Swapping residues in a minibinder against a Paenibacillus AraC/XylS-type helix-turn-helix protein

Target sequence: MIDLRRKKASHQLKNAHEQITSNVRTYIQEHLAEGISLQMIADHVGLHPVYLSKVYKTVTRETIGDYLYSLRMKRASYLLLNSDLKIADVSKELGFLAPPHFIKIFKKHFGCTPQEFRTR

Starting binder: MSEEEREIDRRLLEFVDVVFAGGVPVNFVMSFARRVNEVYKSGKSPATKIALLDEIIAELRREAQ

Co-folded model of the target and the binder:
């Protein structure tokens, strides 16, 4: 016999955890240019970073860092093709501390530099 | 890291384990998770933090079904 009380509790917790991950993604999207840390996200949702990381990984099967990386690369390509921002300003819009780090990460992801990507 | 800081972190991991073992109603889980975070961020002494975390975990276990 299935314990309906335990199954209901599990389902409700999963839904609450899914809402937390949605809030995390929205926060990252809205604050990307400011630089994002796990502690800033945790403060926003009011949870300890260790608990938050476990929730996020359990729901999404990826880390918060994986999402941040993917979002940064998607927005980088958009800005390079749809604006005339300097490479340094693109880097700043994505929350990188320094343009050389952005350029290295971008090249690793796309196989070319941001400037090369823009002029193709 | 001090022994007291390790003891505080151990309580956090125990809290996480109890939550993910299941059987606690969601309103208690979320209320207790926020309380744990507030204790962790507080300026209270390590001994006080440990006592408060132990109290929270005991309450959480009592709510497990």
């Amino acid at each position: 016999m299935i314990d309906l009380r335990r199954k209901k509790a599990s389902h409700q917790l999963k839904n609450a955890h899914e809402q937390i991950t949605s809030n995390v993604r929205t926060y990252i999207q809205e604050h990307l240019a400011e630089g994002i840390s796990l502690q800033m996200i945790a403060d926003h949702v009011g949870l300890h970073p260790v608990y938050l990381s476990k929730v996020y990984k359990t729901v999404t099967r990826e880390t918060i860092g994986d999402y941040l990386y993917s979002l940064r690369m998607k927005r980088a390509s958009y800005l390079l093709l749809n604006s005339d921002l300097k490479i340094a300003d693109v880097s700043k819009e994505l929350g990188f501390l320094a343009p050389p780090h952005f350029i290295k990460i971008f090249k690793k992801h796309f196989g070319c530099t941001p400037q090369e990507f823009r002029t193709r | 890291m001090s022994e007291e800081e390790r003891e505080i972190d151990r309580r956090l991991l125990e809290f996480v384990d109890v939550v993910f073992a299941g059987g606690v109603p969601v309103n208690f889980v979320m209320s207790f998770a926020r309380r744990v975070n507030e204790v962790y961020k507080s300026g209270k002494s390590p001994a006080t933090k440990i006592a408060l975390l132990d109290e929270i975990i005991a309450e959480l276990r009592r709510e497990a079904q």

The site is mostly helical. It includes the target's Arg6, Gln12, Leu13, His17 and Ile20, a loop from Gly46 to His48, and then Val50, Tyr51, Lys54, Val55 and Thr58. The 65-residue binder meets it with its first two helices. All structures and effects here are computed, and none comes from a binding measurement. Each round makes swaps in the binder and is compared with the baseline, the best design up to that point.

Round 1 is V16T, and predicted binding is reduced. Val16, in the binder's first helix, lies against the target's Tyr51 and Lys54. Threonine keeps those contacts, and binder Val19 also reaches Tyr51. Since the shape hardly changes, the likely cost is a hydroxyl in a spot that suits a methyl group.

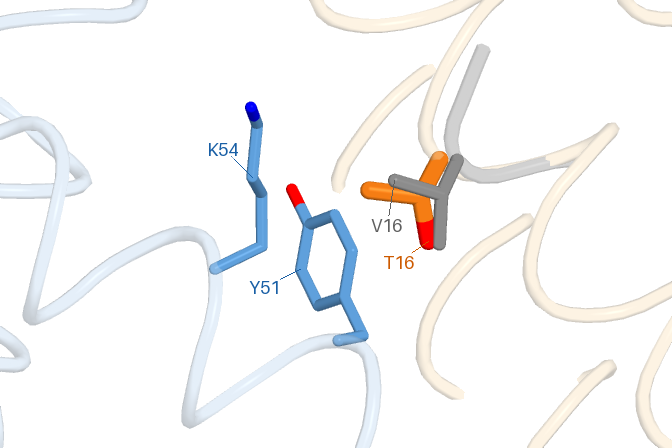
V16T beside the target's Tyr51 and Lys54, with the old side chain gray, the new one orange and target residues blue. Here and below, any dashes link polar atoms that lie close in one sampled model; a bond that most other predictions lack is treated as absent in the text.

Round 2, G22Q/M30D, is predicted to diminish binding sharply. Binder Gly22 sits in a loop grazing the target's Arg6, while Met30, in the second helix, rests on the target's Ile20. The variant has no reliable docked arrangement. A charge beside isoleucine could be costly, but so could losing the glycine.

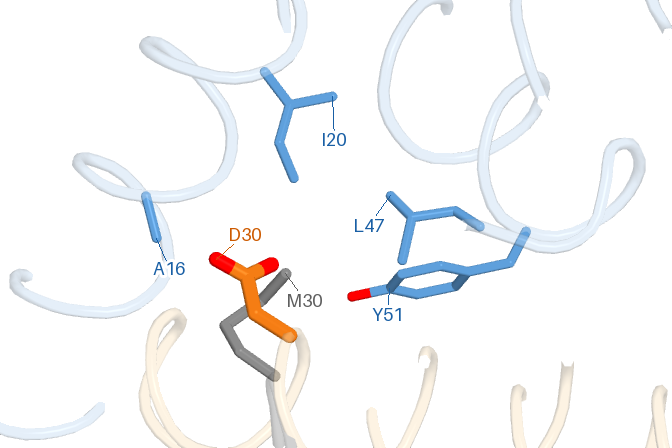
M30D overlaid on the earlier design's pose, near the target's Ala16, Ile20, Leu47 and Tyr51.

With V16A/R34F in round 3, computed binding goes down a long way. Ala16 still touches the target's Tyr51 and Lys54. In the second helix, Phe34 settles against the target's Gly46 and Leu47, which Arg34 only brushed. These contacts don't explain the loss or show which swap causes it.

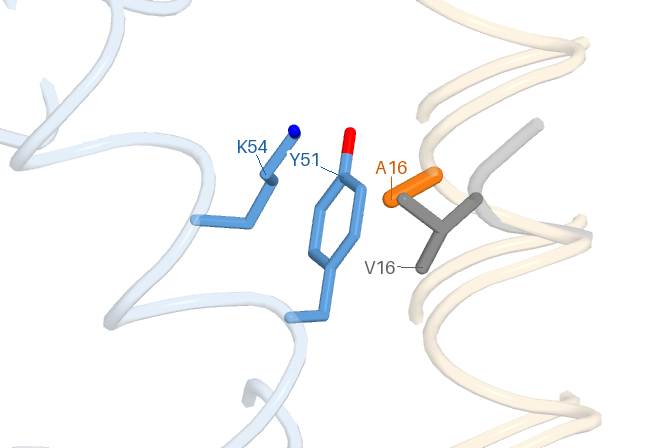
V16A with the target's Tyr51 and Lys54.

Round 4 tries G22Y, which is computed to be strongly unfavorable. Changing this loop residue near the target's Arg6 is enough by itself to leave the binding pose uncertain. Since glutamine here accompanies the same result, the turn may need glycine's backbone freedom or small size.

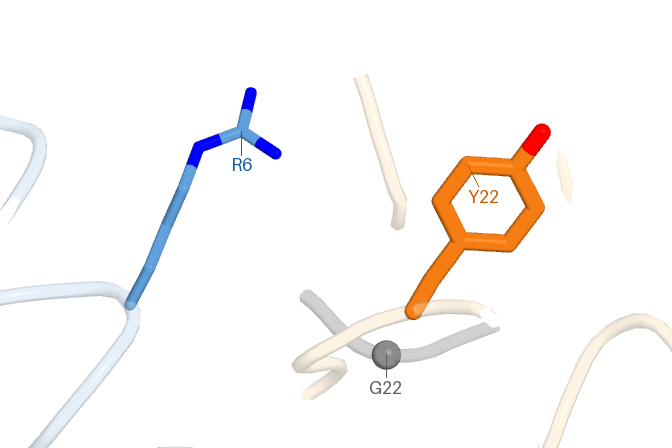
G22Y near the target's Arg6.

In round 5, Y40G, predicted binding is improved. Tyr40, in the second helix, leans on the target's His48, which glycine scarcely reaches. Binder Val36 now meets His48, and Val19 meets the target's Tyr51. The helices may seat a little differently, though the cause of the gain is uncertain. Y40G joins the baseline.

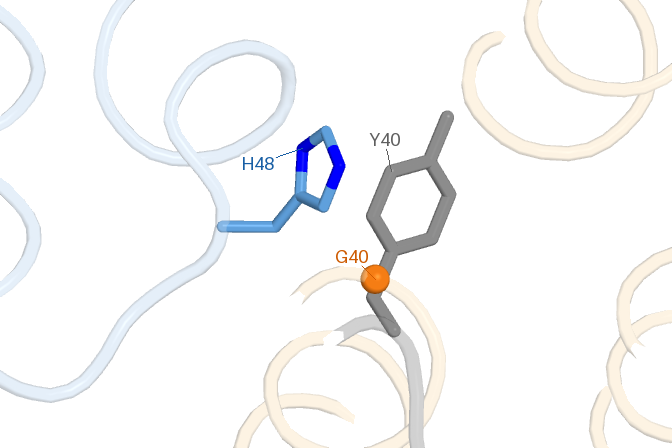
Y40G next to the target's His48.

Round 6 brings V16A/V26E and leaves predicted binding about unchanged, so neither is kept. Ala16 retains the target's Tyr51 and Lys54. Glu26, in the second helix, keeps valine's contacts with the target's Gln12 and Leu13 and adds its Ala16. The binder's own Leu13 picks up the target's Val50 and Lys54, while the Val19 and Val36 contacts lapse. Alanine at 16 can thus be tolerated, which casts suspicion on R34F in round 3, although the backgrounds differ.

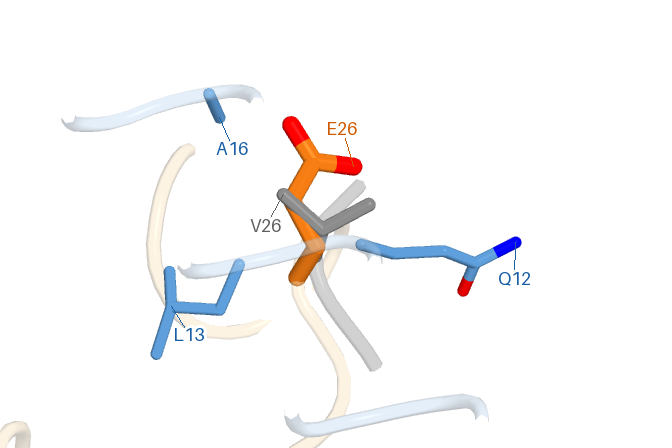
V26E with the target's Gln12, Leu13 and Ala16.

For round 7, V26T/M30L, computed binding goes down. Thr26 stays against the target's Gln12 and Leu13 and adds a hydrogen bond to the backbone of that leucine. Leu30, like Met30 in this baseline, only skims the target around Ile20. The new bond may not repay the cost of burying a hydroxyl, but the leucine could equally be responsible.

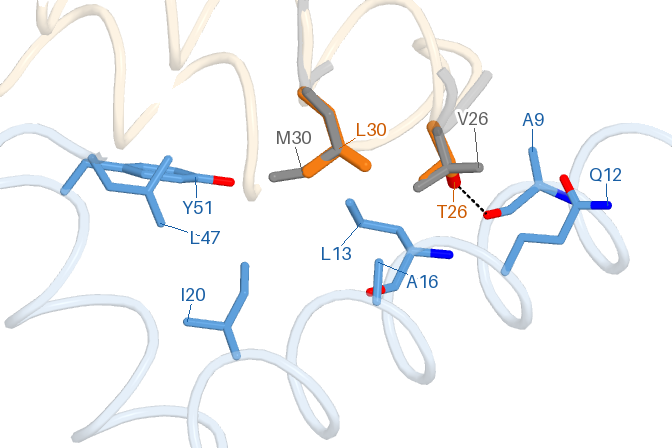
V26T/M30L among the target's Ala9, Gln12, Leu13, Ala16, Ile20, Leu47 and Tyr51.

Round 8's L12A is predicted to diminish binding greatly. Leu12, in the first helix, spans the target's His48 and Val50, whereas alanine reaches only Val50. Binder Leu13 also comes onto Val50, but binder Asn37 loses its hydrogen bond to the backbone of the target's Gly46. Leucine's length seems necessary to fill this space.

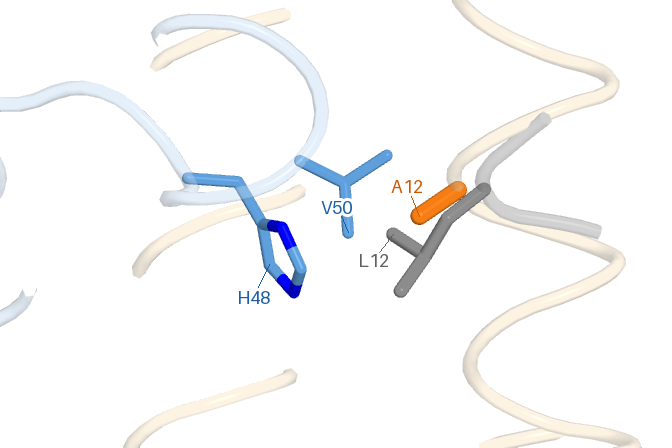
L12A beside the target's His48 and Val50.

F28V/F32E, in round 9, is predicted to boost binding. Neither of these second-helix positions touches the target consistently before or after, so contacts offer no explanation. Replacing two aromatic rings might alter how the binder's own helices sit together. Neither swap can be credited alone, and both enter the baseline alongside Y40G.

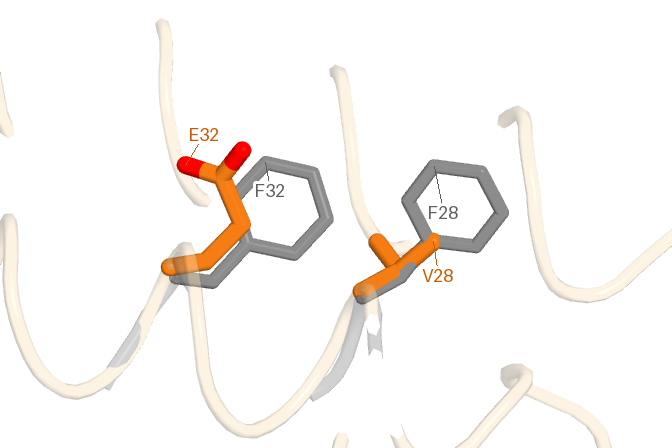
F28V/F32E, with no target residue close enough to draw.

Round 10 is F15A, and predicted binding is greatly reduced. Phe15, in the first helix, lies against the target's Tyr51, and alanine loses that contact. Binder Phe20 comes onto Tyr51, and binder Ala64 makes a backbone hydrogen bond to the target's Arg6, without making up the loss. A large nonpolar surface at 15 probably matters for covering the tyrosine.

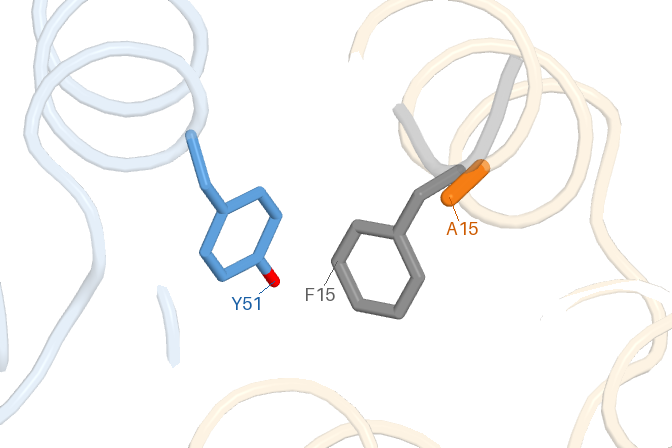
F15A with the target's Tyr51.

F20Q in round 11 is computed to be unfavorable. Late in the first helix, Phe20 nestles among the target's His17, Lys54, Val55 and Thr58. Glutamine trades all that for a hydrogen bond to Thr58, apparently a poor exchange in a hollow suited to a broad ring.

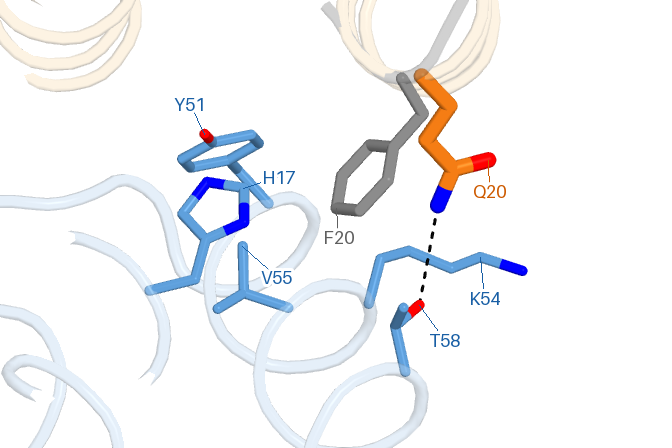
F20Q among the target's His17, Tyr51, Lys54, Val55 and Thr58.

After N27D/S31R in round 12, predicted binding is essentially unchanged. Both positions are in the second helix and make no lasting target contact in either form, which may be why the added charges matter little. The baseline stays.

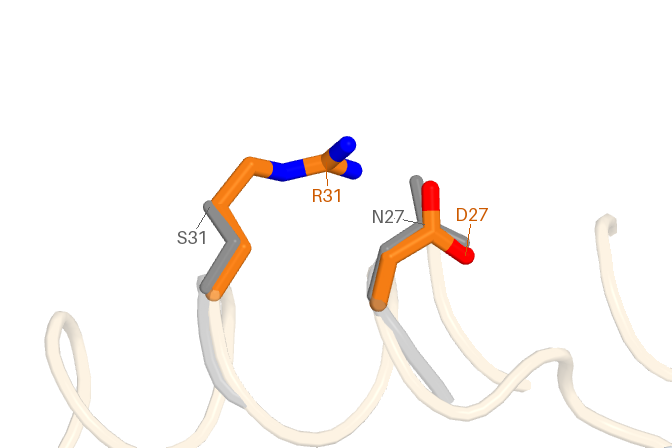
N27D/S31R, with no target residue near enough to show.

Round 13, G40Y/I56V, is computed to be roughly neutral and is not kept. The restored Tyr40 again leans on the target's His48, binder Val36 loses that histidine, and binder Phe20 gains the target's Tyr51. Position 56, in the third helix, stays off the interface. Glycine's earlier advantage may therefore depend on the background, or I56V may offset its loss.

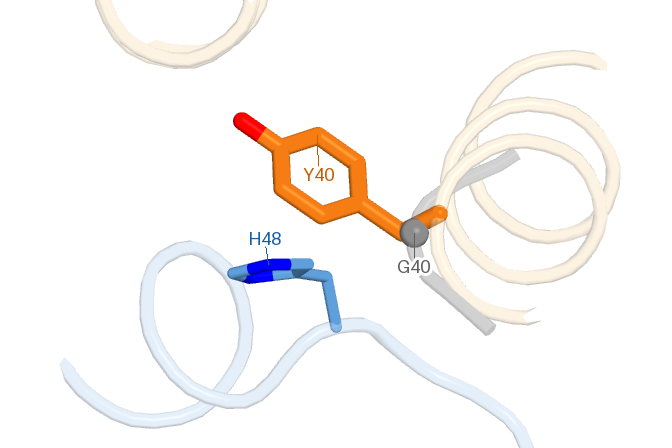
G40Y beside the target's His48.

With T48E in round 14, computed binding holds about level, and the baseline stands. This third-helix position has no regular contact with the target as threonine or glutamate, so little effect is unsurprising.

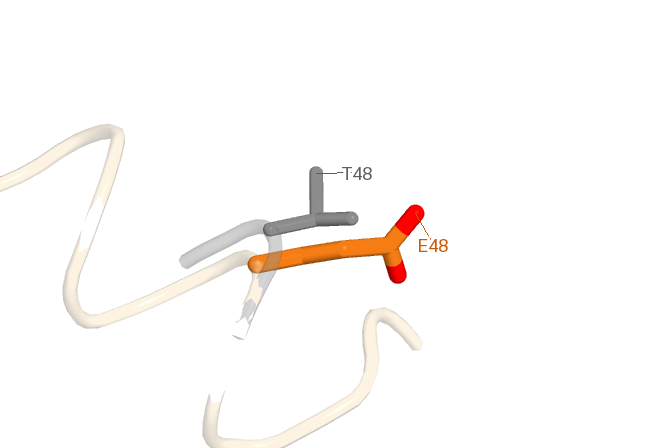
T48E, with no target residue within drawing range.

Round 15 repeats L12A on the newer baseline, and computed binding again goes down steeply. As before, position 12 loses the target's His48 and binder Leu13 moves onto the target's Val50. This time the hydrogen bond that disappears runs from binder Ala21 to the target's Arg6. The loss common to both rounds is the His48 contact, which strengthens the case for leucine.

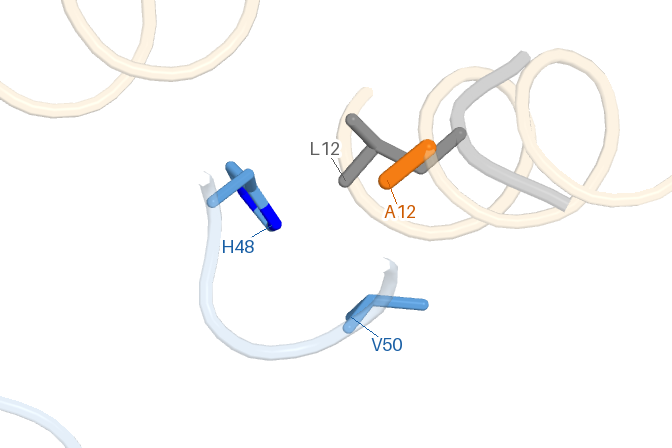
L12A with the target's His48 and Val50.

Round 16 pairs V16I/A21K, with predicted binding about unchanged. Ile16 adds the target's Val50 to Tyr51 and Lys54, but binder Leu12 lets go of Val50. At the end of the first helix, Lys21 loses Ala21's backbone hydrogen bond to the target's Arg6. Gains and losses may cancel or may all be small, and neither swap is kept.

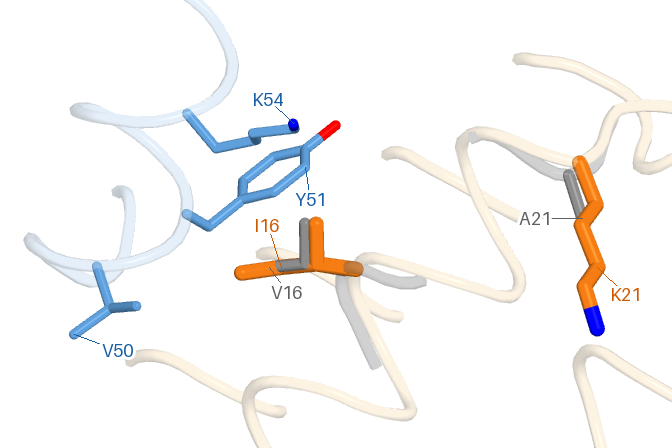
V16I/A21K with the target's Val50, Tyr51 and Lys54.

In round 17, V16L makes no clear difference to predicted binding. Leucine keeps the target's Tyr51 and Lys54 and also reaches its Val50. There seems to be room for a larger nonpolar side chain but no reward for it, so Val16 remains.

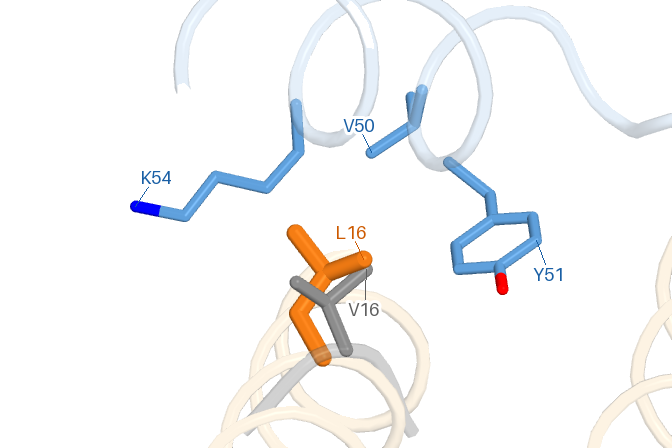
V16L against the target's Val50, Tyr51 and Lys54.

The best design overall is F28V/F32E/Y40G, with a confidently modelled interface and improved predicted binding over the start.

Final binder: MSEEEREIDRRLLEFVDVVFAGGVPVNVVMSEARRVNEVGKSGKSPATKIALLDEIIAELRREAQ

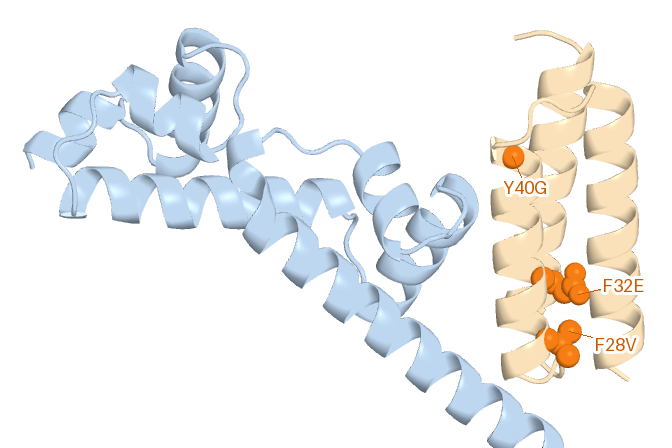
The whole final complex, with the target pale blue, the binder pale orange and side chains that differ from the start as orange spheres.

For this target, the predictions favor large nonpolar side chains along the binder's first helix: Leu12 across the target's His48 and Val50, Phe15 on its Tyr51, and Phe20 among its His17, Lys54, Val55 and Thr58. Binder position 16 does best nonpolar, with some freedom in size, and the loop favors Gly22.

In the modelled second helix, binder Val26 and Val29 cover the target's Leu13, Ala33 meets its Tyr51 and Val36 its His48. Binder Asn37 hydrogen bonds to the backbone of the target's Gly46 and His48, and binder Lys41 forms a salt bridge with its Asp43. Of these, only position 26 is varied, and it accepts glutamate alongside V16A. The predictions also favor F28V/F32E as a pair and, less firmly, Gly40. They argue against shrinking 12 or 15 to alanine, putting threonine at 16 or a bulky residue at 22, and trading the ring at 20 for a hydrogen bond.